Side chains at the interface of a nanobody and a DUF4166 protein

The surface this nanobody covers is a set of strands, with flanking loops and helical residues, on a DUF4166 domain-containing protein from Streptomycetaceae. It mixes aromatic side chains with acidic ones. All structures and effects described here are computed predictions of the interface, not measurements.

Target sequence: MRNKDIEDSKVVGRLAEALSSGALVRVHRSAIPGADRLDGFVVGTSAAWTLIALCSDVQLDGWAAVRTADVTKVGWRGGTDCLTVRALRRRGRWPARAPEPGLVLDGLADLAEGASRAFGLVSLHVERDAPDACWIGEVAAVRPKSLRLREVDTEARWYPQLSKFPFEDVTRVGFGGRYERTLLEFAGPYR

Starting nanobody: QVQLQQSGGGLVQAGGSLRLSCAASGRTYGTPDMGWFRQAPGKEREFVGGINGADGSTTYADSVRGRFTISRDDAKATVYLQMNSLKPEDTAVYYCATRLGTYYKKTGTGALIWGQGTQVTVSS

Structure prediction before any mutation:
């Protein structure tokens, strides 16, 4: 049995355990320099993409989807009885839930379009090139190898031109968080 | 990561002209705004002018309006500052800057990425 096969099996197994238990985890993507560790709850996984309900400061804050192949470690953060889980349970927020309607996690195109349709704005990350930044907007079109994003700026103003994001460059898709909802509230729909 | 490389500048007599360039390198995503700033000795950095990434519209500080023009060449990922009718008061180090993304985790909002600066000296 090859060492790589053992390590891949361990990560897949840990993702499955996190999904079924509702445990608070930290997801590591250590092969991407500067990429954030993601704290939260695994709420969906496929061979291609893993969906995390993000949690910080004892609060849920939207979702992030990352490529399953990029996950290098799933750290257990106090199981199902730590302060964060106890607080979320008391508030009726545990176990954390996948978004409704459910998202197709098999490929970036369906994931990003579905998230944009359901939540309006998505955050696209290209962490191998720019680990400290993301671009936020609506998915306006899907091309054979790229997404077209209609961006909002930091003042919630729409850019009328579309930006190109090649599929292979996108490492993370965020949506439904407080910042995305605030930007959409003030930007309104694109006209 | 995006880096901004400036060029141009130098010494010119009052009434003369210079063109500064600011070239972006590295992979770019989105359609970022670009701006020019300057800092004279003993003064704070001040806005000179900017170009909106989405529609190409320009804005200028009152002190340079009508004398300075910002343009861009998207094929070269380069923004230019054409400075005409230069005055000794325009003597400064000029910087270009851009915003990176809608969110920049070091500041929590869009932050400026700066070029290295270019000296412009206008003699009387």
């Amino acid at each position: 049995m090859r060492n790589k096969d053992i390590e891949d099996s361990k990560v897949v197994g840990r993702l499955a355990e996190a999904l079924s238990s509702g445990a608070l985890v930290r997801v590591h993507r250590s092969a991407i320099p500067g990429a954030d560790r993601l704290d939260g709850f695994v709420v969906g996984t496929s061979a291609a993409w893993t969906l995390i309900a993000l949690c910080s400061d004892v609060q849920l804050d939207g979702w992030a989807a990352v490529r399953t192949a990029d996950v290098t470690k799933v750290g257990w953060r106090g199981g199902t009885d730590c302060l964060t889980v106890r607080a979320l349970r008391r508030r009726g927020r545990w176990p954390a839930r996948a978004p409704e309607p459910g998202l197709v996690l098999d490929g970036l195109a369906d994931l990003a379009e579905g998230a944009s349709r359901a939540f309006g704005l998505v955050s696209l990350h290209v962490e191998r090139d720019a680990p400290d930044a993301c671009w936020i907007g609506e998915v306006a079109a899907v091309r054979p190898k790229s997404l077209r994003l209609r961006e909002v700026d930091t003042e919630a103003r729409w850019y009328p031109q579309l930006s190109k994001f090649p599929f292979e460059d996108v490492t993370r898709v965020g949506f439904g968080g407080r910042y995305e909802r605030t930007l959409l509230e003030f930007a309104g729909p694109y006209r | 990561q995006v880096q901004l490389q400036q060029s141009g500048g130098g010494l010119v007599q009052a009434g003369g002209s210079l063109r500064l360039s600011c070239a972006a390198s590295g992979r770019t995503y989105g359609t970022p705004d670009m701006g020019w700033f300057r800092q004279a000795p003993g003064k704070e950095r001040e806005f000179v002018g900017g170009i909106n990434g989405a529609d190409g519209s320009t804005t200028y500080a009152d002190s340079v309006r009508g004398r300075f023009t910002i343009s861009r060449d998207d094929a070269k990922a380069t923004v230019y500052l054409q400075m005409n009718s230069l005055k000794p008061e325009d003597t400064a180090v000029y910087y270009c800057a851009t915003r990176l993304g809608t969110y920049y985790k070091k500041t929590g909002t869009g932050a400026l990425i700066w070029g290295q600066g270019t000296q412009v000296t206008v003699s009387s």

Numbering runs sequentially along each chain and follows no antibody scheme. Every substitution is in the binder, and each design is compared with the parent, the best design up to that point.

Problem: Is Leu100→Trp, in CDR3, predicted to weaken or strengthen the binder's grip?

Solution: Predicted to strengthen it. Leucine rests against target Ala133 and Trp135, whereas tryptophan keeps Trp135 and reaches Ala130 instead. Its broad ring probably covers this nonpolar patch better, although binder Thr102 loses contact with target Asp153, and binder Lys105 its hydrogen bond to target Gly34. This design becomes the parent.

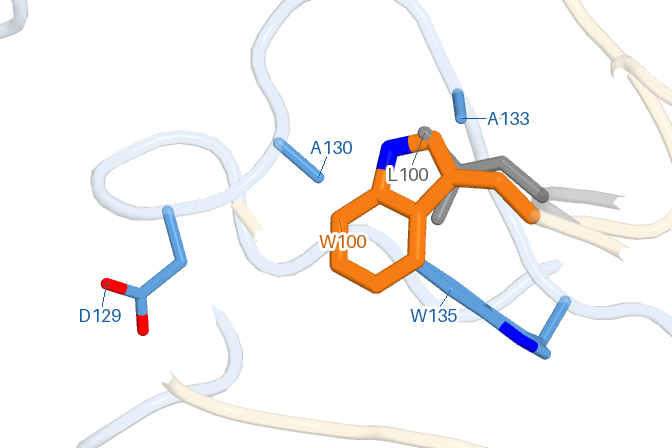
Leu100→Trp beside target Ala130, Ala133 and Trp135, with the old side chain gray, the new one orange and target residues blue. Throughout, dashed lines are the polar contacts of just the one model drawn; some don't hold up in repeat predictions, and the text doesn't count them.

Problem: Is predicted complex formation favored or disfavored by Arg27→Tyr with Lys106→Arg?

Solution: Strongly disfavored, and no reliable pose emerges. In the parent, CDR1's Arg27 forms a salt bridge with target Asp169, while CDR3's Lys106 only grazes target Asp132. Neutral tyrosine cannot replace that charge pair, a plausible cause, but neither substitution is tested alone.

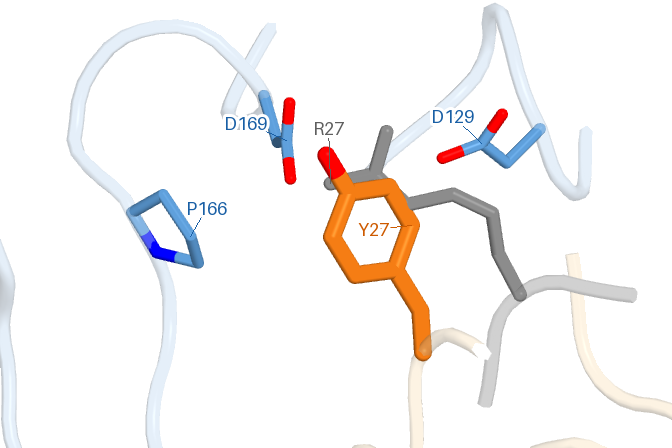
Arg27→Tyr near target Asp129, Pro166 and Asp169.

Problem: With Gly30→His and Lys105→Ile, is the binder expected to hold on any differently?

Solution: Yes, its predicted hold is far weaker, with no dependable placement. CDR1's Gly30 lies lightly against target Trp135, Glu151, Ser163 and Phe165, while CDR3's Lys105 makes salt bridges to target Asp36 and Asp132. Histidine may crowd the former site, and isoleucine offers the latter no charge. Either could be responsible.

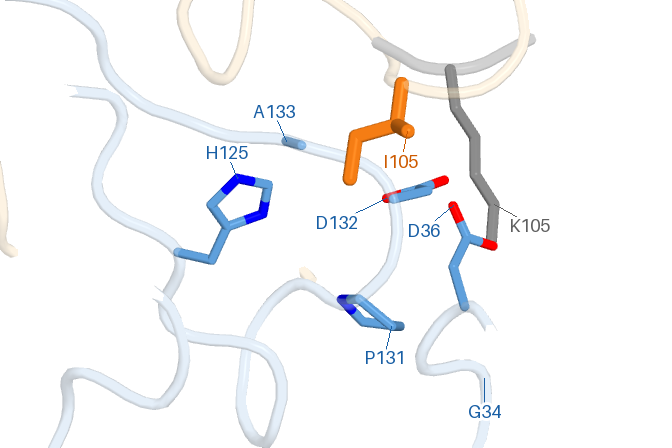
Lys105→Ile near target Gly34, Asp36 and Asp132.

Problem: Classify the effect of Thr31→Ile with Tyr104→Asn on predicted binding as increased, decreased or unchanged.

Solution: Increased. In CDR1, Ile31 retains threonine's backbone hydrogen bond to target Glu151 and its packing on Tyr159, and adds contact with Gln161. In CDR3, Asn104 lies against target Asp132, as tyrosine does. Binder Lys105 regains its bond to target Gly34, and binder Lys106 settles against Asp132. The credit cannot be divided, and both substitutions enter the parent.

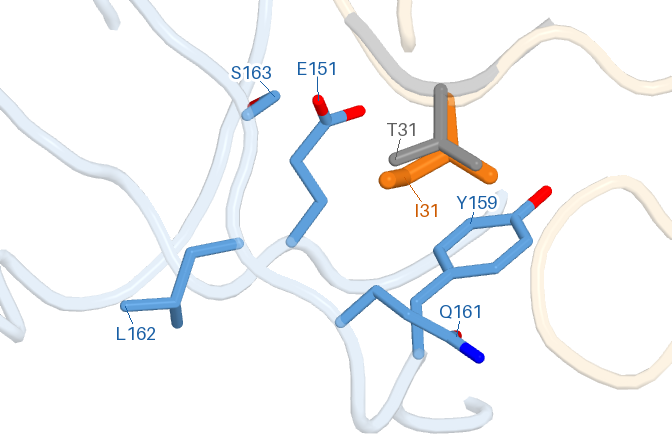
Thr31→Ile beside target Glu151, Tyr159 and Gln161.

Problem: Is the Ile31→Ser variant predicted to strengthen or weaken binding?

Solution: Predicted to weaken it greatly. Serine keeps the backbone bond to target Glu151 but gives up packing on Tyr159 and Gln161, and binder Asp33 also stops packing on Tyr159. Nonpolar bulk at position 31 therefore seems to matter beyond the backbone bond. The parent keeps isoleucine.

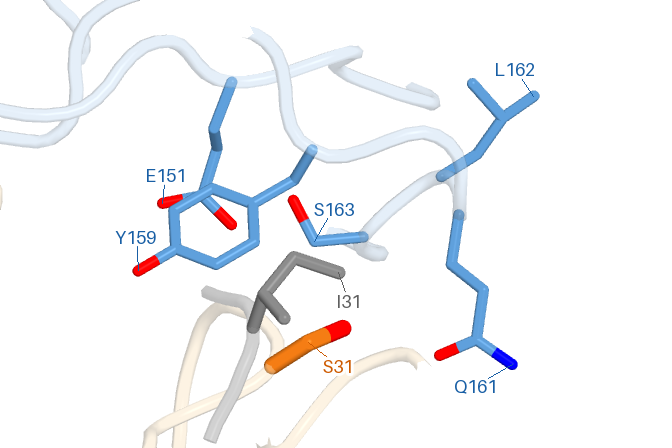
Ile31→Ser beside target Glu151, Tyr159 and Gln161.

Problem: Describe the change in predicted affinity resulting from Gly101→Tyr.

Solution: Predicted affinity falls sharply, and the binder cannot be placed with confidence. This CDR3 glycine skims target Ala133, Cys134 and Trp135, just before binder residues 102 and 103 pair with Cys134's backbone. A ring may lack room here, or the loop may need glycine's flexibility.

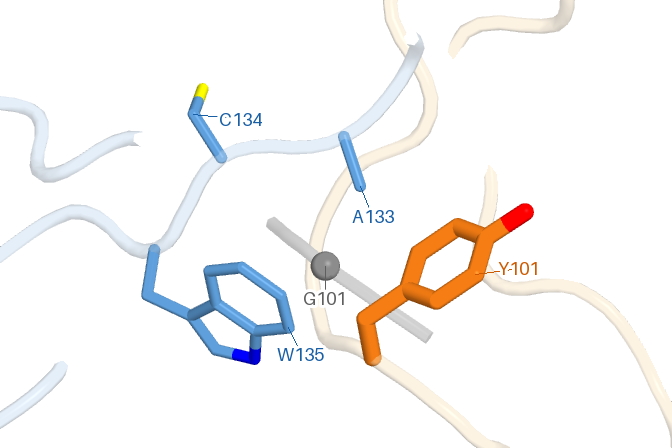
Gly101→Tyr beside target Ala133, Cys134 and Trp135.

Problem: Does Tyr29→Glu with Ala54→Ser weaken or strengthen the modelled grip?

Solution: It weakens the modelled grip severely, leaving no trustworthy pose. CDR1's Tyr29 nestles among target Val126, Asp129, Trp135, Phe165 and Asp169, hydrogen bonding to the last. Glutamate would remove the ring and bring negative charge near the aspartates. CDR2's Ala54 contacts target Tyr159, Pro160 and Gln161, so its replacement may also contribute.

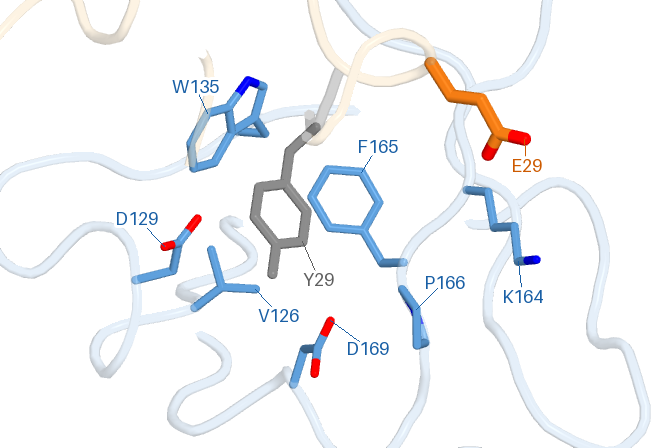
Tyr29→Glu laid onto the parent's pose, near target Asp129, Trp135, Phe165 and Asp169.

Problem: Is complex formation expected to be favored or disfavored by Gly30→Glu with Asn104→Gln?

Solution: Heavily disfavored, with the predicted pose uncertain. Glutamate would add bulk and a like charge where glycine sits near target Glu151. Glutamine lengthens the amide side chain that rests on target Asp132. The first change looks more disruptive, though this design cannot separate them.

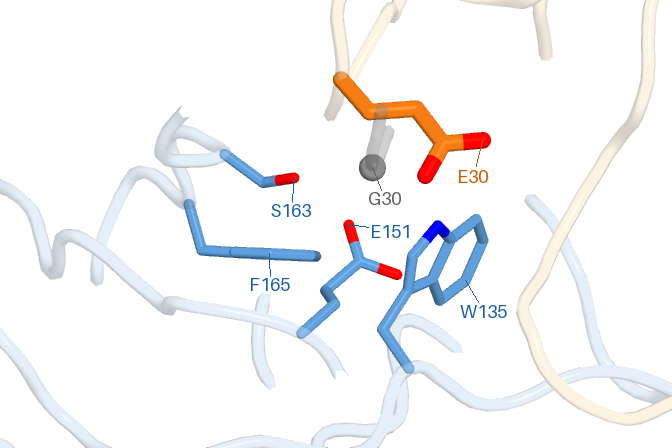
Gly30→Glu near target Trp135, Glu151, Ser163 and Phe165.

Problem: If we swap in Tyr29→His and Arg99→Ser, does the predicted hold change?

Solution: Yes, the predicted hold loosens greatly. Histidine still touches target Val126, Trp135 and Phe165, but loses Asp129 and Asp169. In CDR3, Arg99 forms a salt bridge with target Glu151 and both bonds to and packs against Tyr159, whereas serine makes no lasting contact. Binder Asp33 also loses its packing on Tyr159. Both shorter side chains plausibly share the cost.

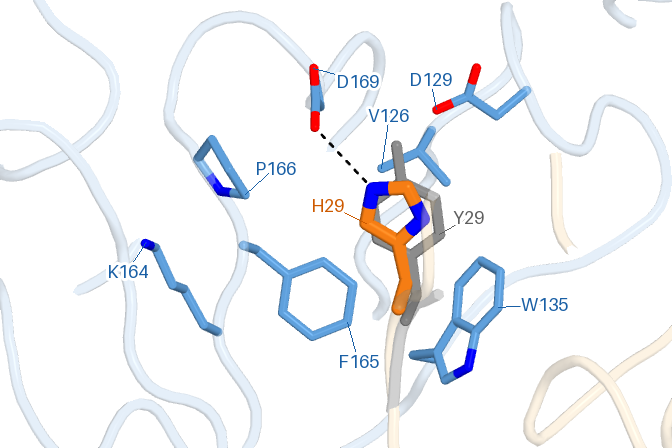
Tyr29→His among target Val126, Asp129, Trp135, Phe165 and Asp169.

Problem: Classify predicted binding after Tyr29→Asp as increased, decreased or unchanged.

Solution: Decreased by a wide margin, with no credible pose. Replacing this tyrosine is thus enough by itself to upset the modelled interface. Together with the glutamate and histidine designs, this suggests that the site wants a ring long enough to lie against target Trp135 and Phe165 while offering a hydroxyl to Asp169.

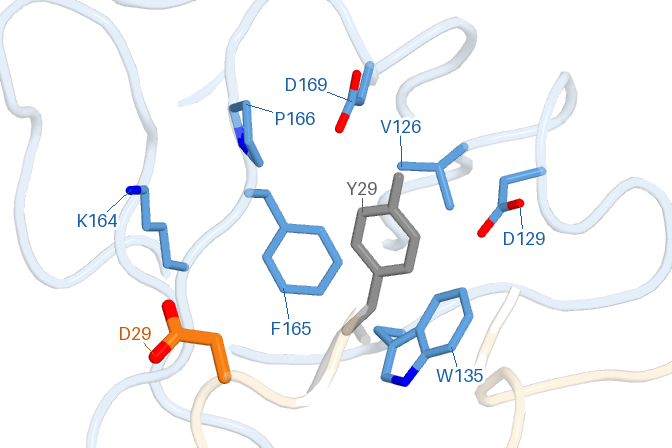
Tyr29→Asp laid onto the parent's pose, near target Trp135, Phe165 and Asp169.

Problem: Is Asp33→Tyr with Gly101→Leu predicted to strengthen or weaken binding?

Solution: Predicted to weaken it greatly, and the binder's position is unresolved. CDR1's Asp33 hydrogen bonds to and packs against target Tyr159, an arrangement a large ring might disturb. Leucine, like tyrosine earlier, adds bulk at Gly101. That could suffice, so the effect at position 33 remains unknown.

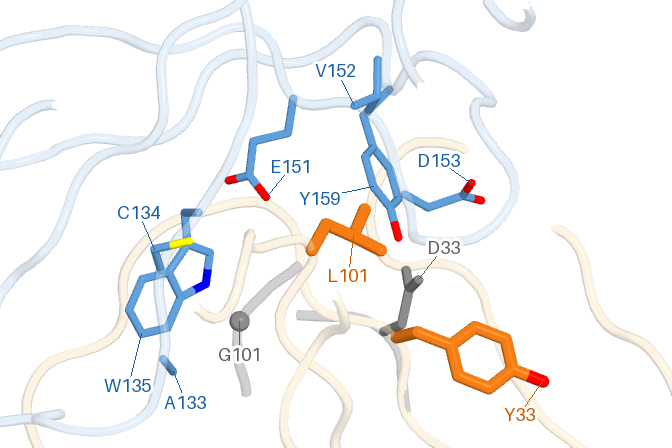
Gly101→Leu and Asp33→Tyr laid onto the parent's pose, near target Cys134, Trp135 and Tyr159.

Problem: How does predicted affinity respond to Gly30→Leu?

Solution: Predicted affinity drops steeply. Leucine packs against target Ser163, and binder Thr102 gains a hydrogen bond to target Glu151. However, binder Tyr29 loses its backbone bond to target Trp135, and binder Ile31 loses both its backbone bond to target Glu151 and its packing on Tyr159. A side chain here appears to displace CDR1, which would also fit the histidine and glutamate designs.

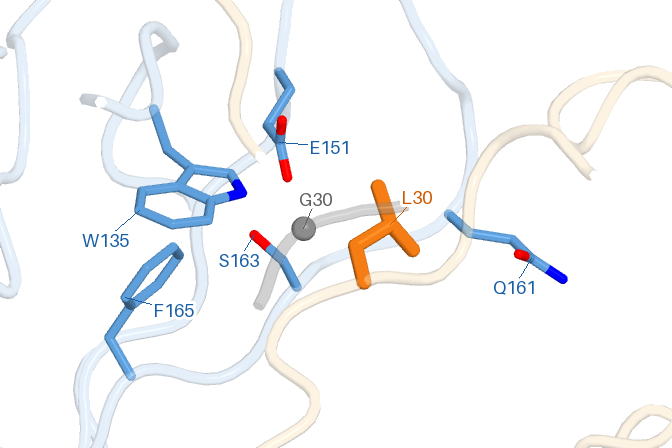
Gly30→Leu beside target Trp135, Glu151 and Ser163.

Problem: Would Ile31→Thr with Thr102→Val weaken or strengthen the computed grip?

Solution: It weakens the computed grip considerably. Thr31 merely brushes target Ser163, losing Glu151, Tyr159 and Gln161. In CDR3, Val102 keeps the backbone pairing with target Cys134 and adds contact with Thr154, but has no hydroxyl to bond to Ile136's backbone. Binder Asp33 also parts from target Tyr159, and binder Lys105 from target Gly34. Earlier parents accommodate Thr31, so the missing hydroxyl may matter, though its effect is not isolated.

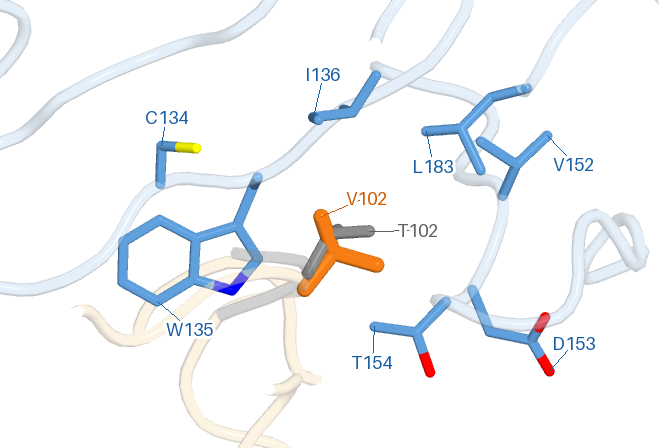
Thr102→Val beside target Cys134, Ile136 and Thr154.

Problem: Is predicted complex formation favored or disfavored by Thr102→Ile with Lys106→Arg?

Solution: Strongly disfavored. Like valine, Ile102 retains the pairing with target Cys134 and touches Thr154 but forfeits the bond to Ile136. It also leaves Trp135. Arg106 loses lysine's contact with target Asp132, and binder residues 103, 104 and 105 lose packing on target Tyr179, Asp132 and Asp36, respectively. The loop seems less well seated, and either substitution could contribute.

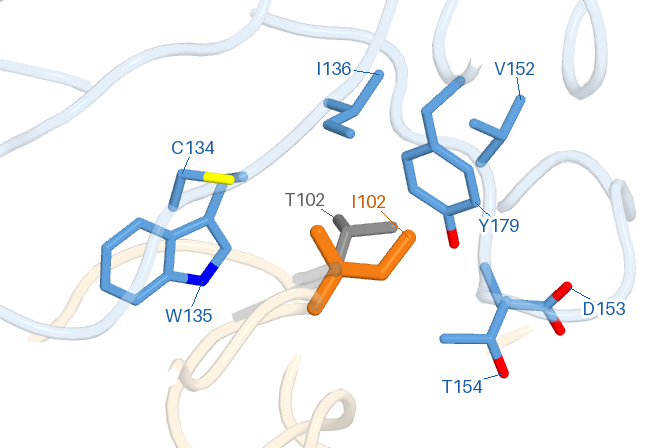
Thr102→Ile beside target Cys134, Trp135, Ile136 and Thr154.

Problem: With Asn104→Trp, is the binder expected to hold on any differently?

Solution: Yes, its predicted hold is much poorer. Tryptophan keeps asparagine's contact with target Asp132 and adds Ala133, so the contacts do not explain the loss. Touching more of the target does not guarantee a better design.

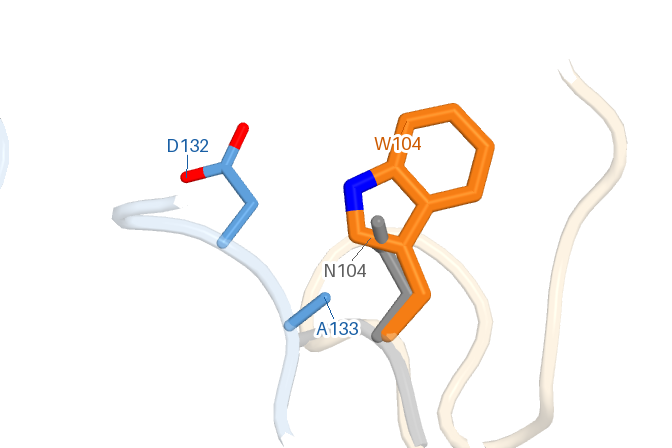
Asn104→Trp beside target Asp132 and Ala133.

Problem: Classify the effect of Tyr103→Trp with Asn104→Ser on predicted binding as increased, decreased or unchanged.

Solution: Increased. CDR3's Trp103 preserves tyrosine's backbone pairing with target Cys134 and its packing on Cys134 and Tyr179. Ser104 exchanges asparagine's packing for a hydrogen bond to the backbone of target Asp132. The larger ring, the new bond or both may help, and both substitutions are kept.

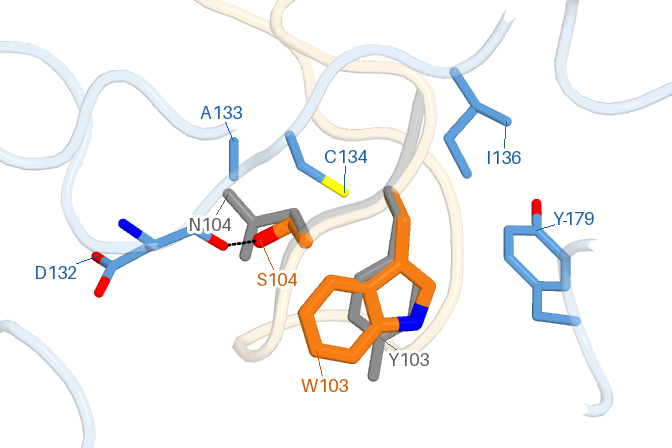
Tyr103→Trp and Asn104→Ser beside target Asp132, Cys134 and Tyr179.

This last design is the best overall, combining Thr31→Ile, Leu100→Trp, Tyr103→Trp and Tyr104→Ser. Its interface is modelled confidently, and its predicted binding is far better than the starting nanobody's.

Final nanobody: QVQLQQSGGGLVQAGGSLRLSCAASGRTYGIPDMGWFRQAPGKEREFVGGINGADGSTTYADSVRGRFTISRDDAKATVYLQMNSLKPEDTAVYYCATRWGTWSKKTGTGALIWGQGTQVTVSS

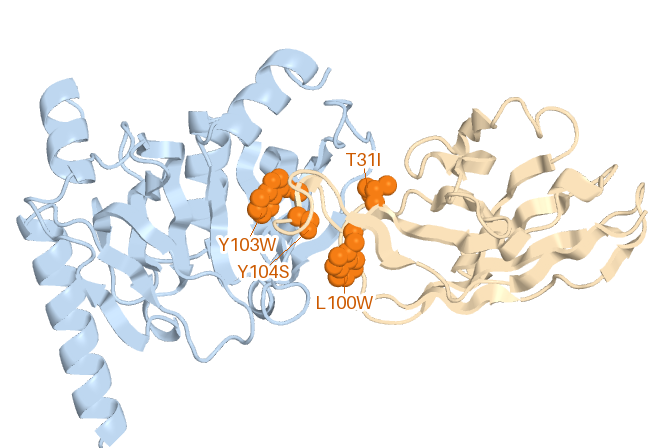
The whole final complex, with the target pale blue, the binder pale orange and side chains that differ from the start as orange spheres.

For this target, the predictions favor an interface carried by CDR1 and CDR3. In CDR1, they favor Tyr29 among the target's Trp135, Phe165 and Asp169, and nonpolar Ile31 against its Tyr159 and Gln161. In CDR3, they favor Trp100 over the target's Ala130 and Trp135, with residues 102 and 103 paired to its Cys134 backbone. Evidence from paired substitutions also points to a hydroxyl at 102, an aromatic ring at 103 and a small polar residue at 104.

The favored designs retain binder Arg27, Arg99, Lys105 and Lys106 opposite the target's acidic Asp169, Glu151, Asp36 and Asp132, and binder Asp33 and Ala54 against its Tyr159, although none is tested individually. The predictions argue against adding bulk at binder Gly30 or Gly101, placing an acid at 29, shrinking 31 to serine or putting tryptophan at 104.